Interviewer: What is the target?

Designer: It is 2-isopropylmalate synthase from Bacillaceae, an enzyme of leucine biosynthesis, though our sequence may cover just one domain. The site is mainly a helix face, with neighbouring strands and loops.

Interviewer: Here is the target sequence: MKEKASLLDYRIQSVGAGRDALAQVYVKLNFGGVETSGRGLAQDVLEASAKAYLNAVNRVLYMEETKKVAVNG

And the starting design, a 75-residue minibinder: SDDFAEFLGSERFKEVVEEESAELLKKLREKGASEEEIEEFYAELGKLILEIEQGGNPERFLEAFIKKFPKFFEE

Structure prediction before any mutation:
């Protein structure tokens, strides 16, 4: 109801071993009236975070696009 | 963070958007989006993501995004 926190969960973990380890970021969002999640994988944690946010946001944008098309039917 | 905000404005971020949002960008281009509109798309995504990361209210940015890119939401 008043859960206006867009970012519900943010986690970083290392994936792989040694010098080949990558940062994996998970995010969970409450955005556009839905709960979505996303993950990103990259050597740089900022890039992994951006990928995670993009994944979650893209789903919301896709759902908004689908909703507009359906209303027109 | 300030480092994240800087990344979201970088050329690398645009490459990440091309990789992660390829289907959205393809749809925008198929609907006739100019290169200028694509540049605005990167910028608006960065602003939306930053608002979310900072705990702000992203719903108004979503509304603005939809209004700015109506071609994506028209079939």
């Amino acid at each position: 109801m008043k859960e206006k926190a867009s970012l519900l969960d943010y986690r970083i973990q290392s994936v792989g071993a040694g010098r080949d380890a990558l940062a994996q970021v998970y995010v969970k969002l409450n955005f556009g009236g839905v709960e979505t999640s996303g993950r990103g994988l990259a050597q740089d944690v900022l890039e992994a975070s951006a990928k995670a946010y993009l994944n979650a946001v893209n789903r919301v944008l896709y759902m908004e696009e689908t909703k507009k098309v359906a209303v027109n039917g | 963070s300030d480092d994240f905000a800087e990344f979201l404005g970088s050329e690398r971020f645009k490459e990440v958007v091309e990789e992660e949002s390829a289907e959205l960008l393809k749809k925008l281009r198929e609907k006739g989006a100019s290169e200028e509109e694509i540049e605005e798309f990167y910028a608006e995504l960065g602003k939306l993501i930053l608002e979310i990361e900072q705990g702000g209210n992203p719903e108004r940015f979503l509304e603005a995004f939809i209004k700015k890119f109506p071609k994506f939401f028209e079939e």

How should we read the results?

Designer: All structures and binding effects here are model predictions, not experimental measurements. Each variant is compared with the working design, the best one so far.

Interviewer: What does F13W+L24D do to the binder?

Designer: Phe13, in its second helix, rests on target Ala50 and Leu54, while Leu24 meets target Asn58. The modelled interaction gets stronger, and this becomes the working design. Trp13 keeps the same partners, perhaps covering them more fully, whereas Asp24 only grazes target Asn58 and Tyr62. Neither substitution can be credited separately.

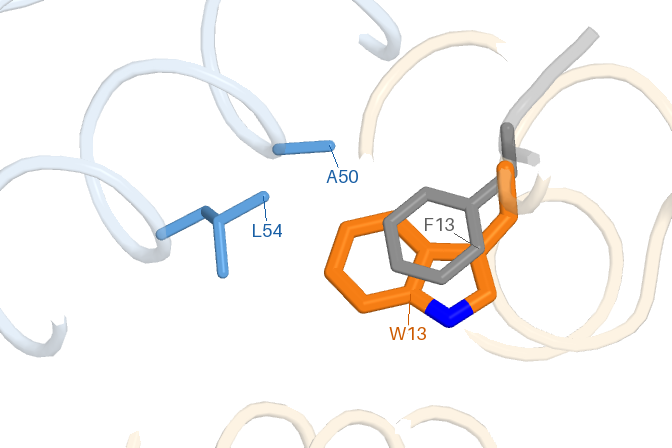
F13W beside Ala50 and Leu54, with the old side chain gray, the new one orange and target residues blue. Throughout, dashed lines are the polar contacts of just the one model drawn; the text goes by what most predictions agree on, which may be fewer bonds.

Interviewer: And W13E?

Designer: That replaces the ring lying over target Ala50 and Leu54. Predicted affinity falls sharply, and the model cannot place the binder reliably. A charged carboxylate is probably a poor cover for this nonpolar patch.

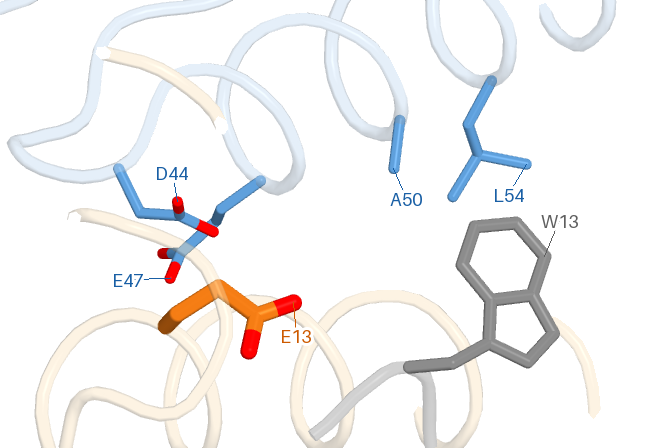
W13E overlaid on the earlier pose, with target Asp44, Glu47, Ala50 and Leu54.

Interviewer: What about E20Y+E59Q?

Designer: Binder Glu20 lies against target Lys51 and Leu54 and hydrogen-bonds to Asn55; binder Glu59 touches target Lys4. The variant is much less likely to bind, by the model. Tyr20 retains only Lys51, while Gln59 still meets Lys4. The lost hydrogen bond may matter, but so may removing two negative charges beside lysines.

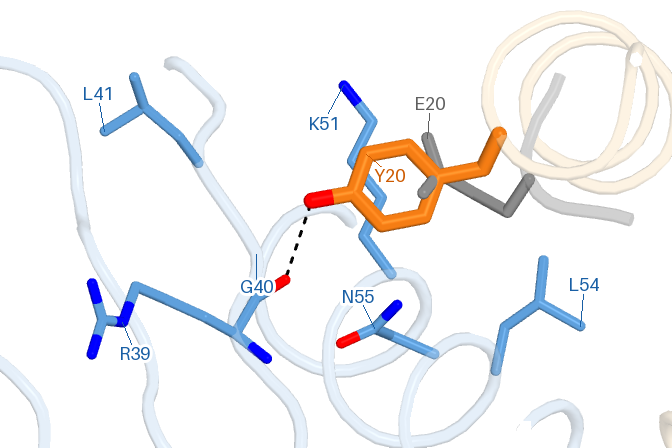
E20Y with nearby target residues, including Lys51, Leu54 and Asn55.

Interviewer: How does V16Y+I49W fare?

Designer: The binder's Val16 sits against target Glu47 and Lys51, and Ile49, in its third helix, against target Tyr53. The modelled interaction gets far weaker, with no dependable pose. Either large ring could be crowding the interface.

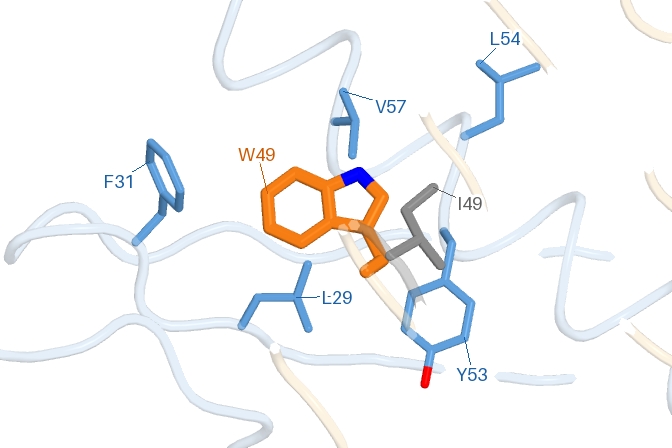
I49W among target Leu29, Phe31, Tyr53, Leu54 and Val57.

Interviewer: And V16M+K67F?

Designer: Val16 has those same partners, and Lys67, in the binder's fourth helix, touches target Ala70. Predicted affinity falls a long way. Met16 adds target Ala50 to its contacts, but Phe67 finds no stable partner, and binder Phe7 and Phe41 lose target Leu46 and Leu61, respectively. Either substitution might have disturbed the fit.

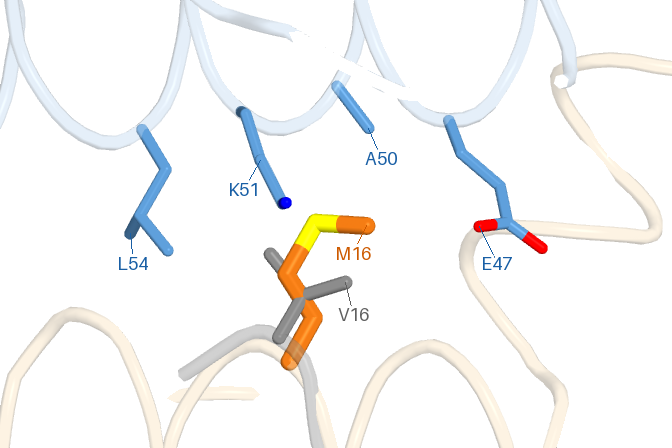
V16M near target Glu47, Ala50, Lys51 and Leu54.

Interviewer: What happens with F7K+S21L?

Designer: Phe7, in the binder's first helix, covers target Leu46, Glu47 and Ala50, and binder Ser21 hydrogen-bonds to target Asn58. By the model, binding becomes far less likely, and no trustworthy pose emerges. Losing aromatic packing and a hydrogen-bonding hydroxyl together is a plausible explanation, though their shares are unknown.

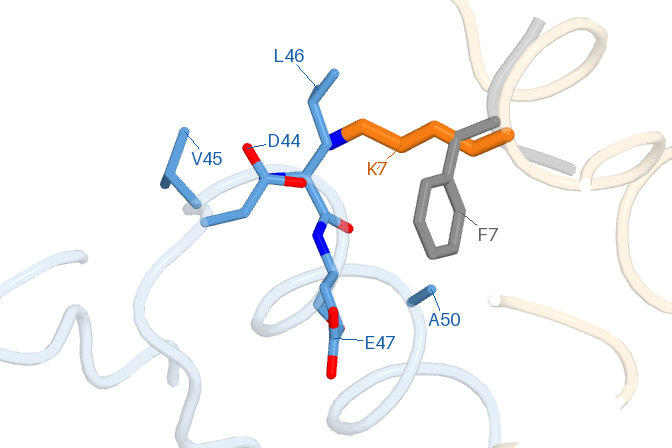
F7K overlaid on the earlier pose, near target Leu46, Glu47 and Ala50.

Interviewer: And F4T+E75W, at opposite ends of the binder?

Designer: Phe4 contacts target Leu46, Ser49, Ala50 and Tyr53; terminal Glu75 sits near the like charge of target Glu64. The modelled interaction gets much weaker. The pose shifts, with Thr4 keeping only Leu46 and Trp75 settling on target Phe31 and Val60. Binder Phe7 also leaves Leu46 and Ala50, so the new tail contacts apparently cannot compensate for a loosened first helix.

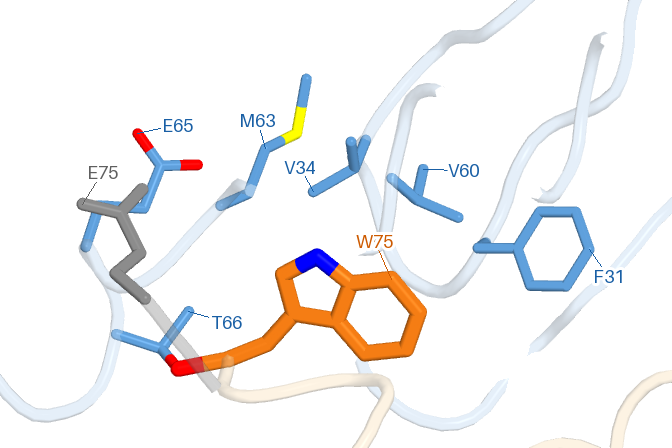
E75W with the old binder overlaid on the new pose, near target residues including Phe31 and Val60.

Interviewer: What does E20D do?

Designer: It shortens the binder side chain that reaches target Lys51, Leu54 and Asn55. Predicted affinity falls. Asp20 touches only Lys51, and the hydrogen bond to Asn55 disappears. Since the charge is unchanged, glutamate's reach seems to matter.

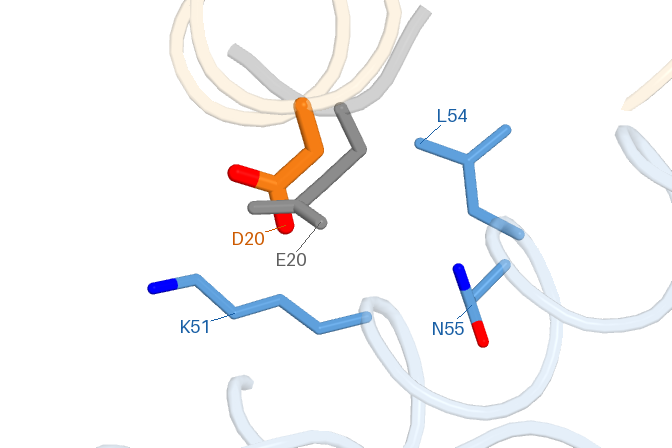
E20D beside target Lys51, Leu54 and Asn55.

Interviewer: And F4S?

Designer: This removes the binder ring spanning target Leu46, Ser49, Ala50 and Tyr53. The variant is far less likely to bind, by the model. Ser4 merely brushes Leu46. As a lone substitution, it suggests that Phe4 is an anchor, and that the similar loss of packing with threonine could account for that earlier result.

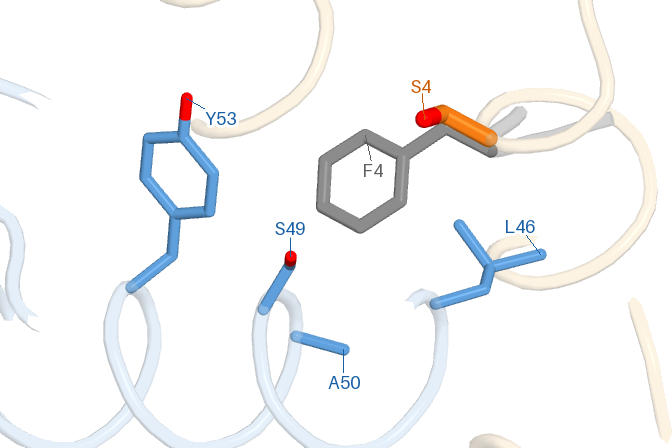
F4S with target Leu46, Ser49, Ala50 and Tyr53.

Interviewer: How about V16K+D24G?

Designer: Binder Val16 lies against target Glu47 and Lys51, while binder Asp24 skims target Asn58 and Tyr62. Predicted affinity falls steeply. Lys16 keeps both partners but brings a positive charge close to Lys51, and Gly24 just grazes Tyr62. Repulsion could be responsible, as could glycine's tendency to destabilize a helix.

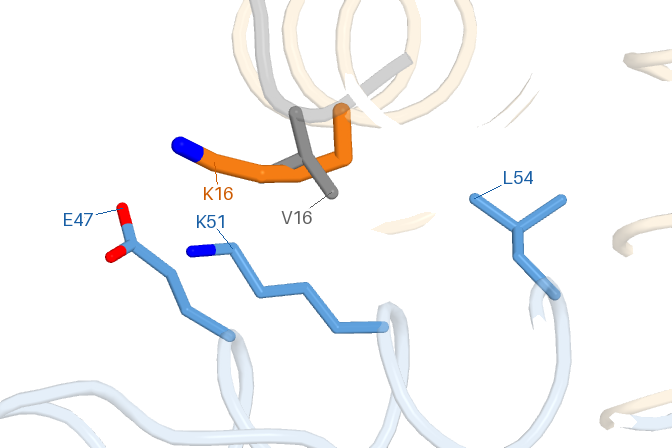
V16K near target Glu47, Lys51 and Leu54.

Interviewer: What comes of S21H?

Designer: The binder's Ser21 hydrogen-bonds to target Asn58. With histidine, the modelled interaction gets weaker. His21 lies against target Leu54 and Asn58 without that bond, and neighbouring binder Glu20 loses target Lys51. A small hydroxyl probably fits here better than a ring.

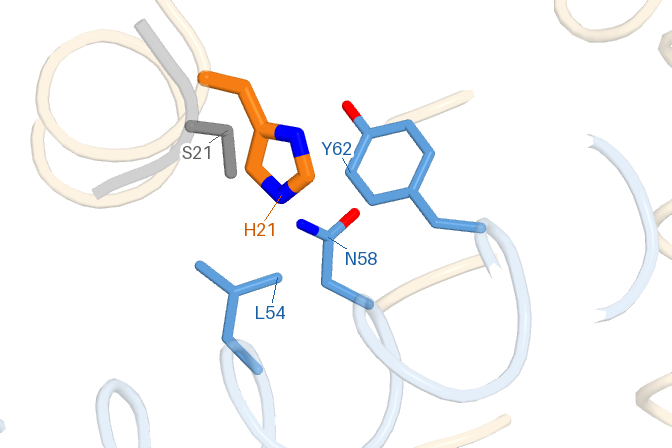
S21H beside target Leu54, Asn58 and Tyr62.

Interviewer: And D24N?

Designer: Binder Asp24 has only glancing contact with target Asn58 and Tyr62. The amide version is less likely to bind, by the model. Yet Asn24 hydrogen-bonds to both the side chain and backbone of Asn58, so local contacts don't explain the result. Elsewhere, binder Phe7, Leu62 and Ile66 each lose some packing, which may outweigh the gain.

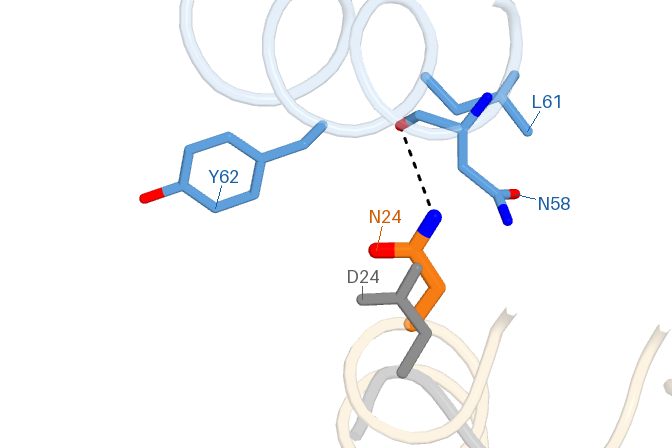
D24N with target Asn58, Leu61 and Tyr62.

Interviewer: What about W13N+F72H?

Designer: Trp13 covers target Ala50 and Leu54, and Phe72, in the binder's tail, hardly reaches target Tyr62. Predicted affinity falls heavily, and the binder's placement becomes uncertain. This resembles W13E and fits a need for a large nonpolar group at position 13, although His72 may contribute.

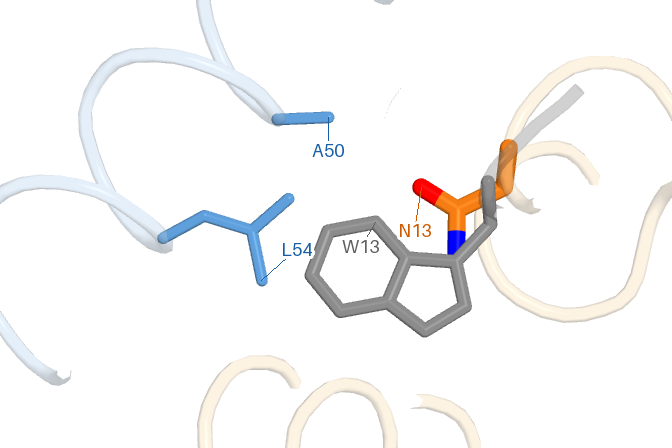
W13N beside target Ala50 and Leu54.

Interviewer: And E53K?

Designer: It reverses the charge of binder Glu53, which leans on target Tyr53. The modelled interaction gets weaker. Lys53 still touches that tyrosine, so the cause is unclear. Other contacts rearrange, with binder Ile52 losing target Leu7 and binder Leu62 losing target Val69.

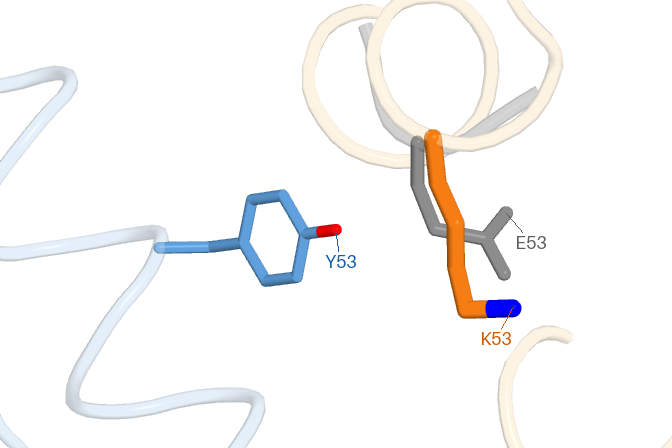
E53K next to target Tyr53.

Interviewer: What does P58A do?

Designer: Pro58, in the binder's fourth helix, has no persistent target contact in the working design. Predicted affinity rises, and this variant takes over as the working design. Ala58 meets target Ala5, and so does binder Leu62. Replacing the rigid proline with a small, helix-friendly residue may let this helix settle against the target's strand.

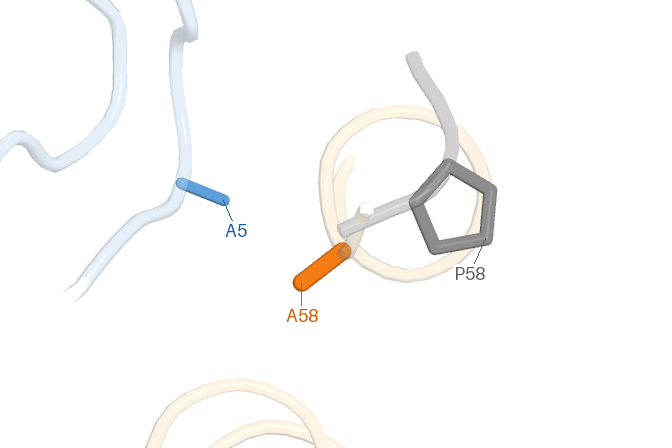
P58A near target Ala5, with the old binder overlaid on the new pose.

Interviewer: And L62D?

Designer: Binder Leu62 now nestles against target Ala5, Phe31 and Val69. By the model, the variant is less likely to bind. Asp62 holds no lasting contact, and binder Glu59 and Glu63 lose target Lys4 and Val69, respectively. A charged group presumably prefers water to this greasy patch.

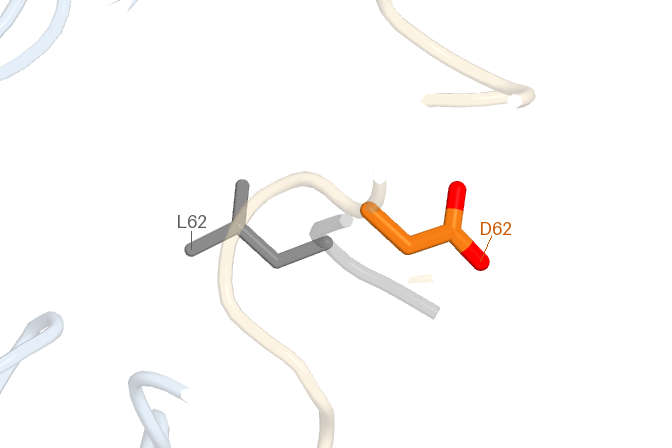
L62D with the old binder overlaid on the new pose and no target residue close enough to draw.

Interviewer: How does E53R compare?

Designer: Again the starting point is binder Glu53 against target Tyr53. Predicted affinity stays about the same, so the working design is unchanged. Arg53 keeps that contact and adds a hydrogen bond to target Tyr10, perhaps offsetting a cost that lysine could not. Positive charge is evidently not ruled out here.

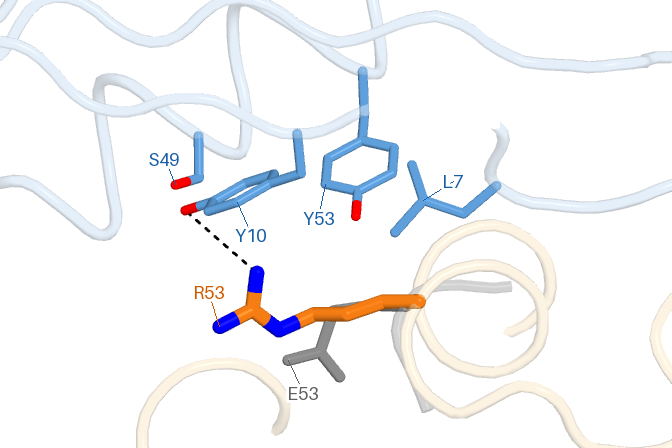
E53R among target Leu7, Tyr10, Ser49 and Tyr53.

Interviewer: Which design comes out best overall?

Designer: The one carrying F13W+L24D+P58A. Its modelled interaction is far stronger than the starting design's, and the predicted interface is confident.

Its sequence is: SDDFAEFLGSERWKEVVEEESAEDLKKLREKGASEEEIEEFYAELGKLILEIEQGGNAERFLEAFIKKFPKFFEE

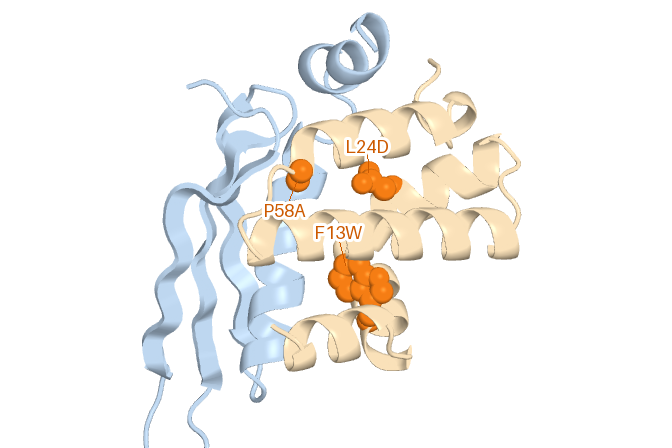
The final complex, with the target pale blue, the binder pale orange and side chains that differ from the start as orange spheres.

Interviewer: So what does this target want from a binder?

Designer: The predictions favor large nonpolar side chains over the target's Leu46, Ala50, Tyr53 and Leu54. Binder Phe4 and Trp13 have the clearest support, with Phe7 probably helping. Beside them, they favor binder Glu20, long enough to reach target Asn55, and a small Ser21 bonding to target Asn58. Aspartate does better than asparagine at binder position 24. At the patch around target Ala5, Phe31 and Val69, the model prefers binder Ala58 and a hydrophobic Leu62. Binder position 53 accepts glutamate or arginine more readily than lysine.

The predictions argue against putting small polar or charged residues at the hydrophobic anchors, or shortening Glu20. Keeping binder Val16 also looks prudent, although its larger replacements all came with a second substitution. Extra hydrogen bonds or contacts do not guarantee higher predicted affinity, especially when packing elsewhere slips.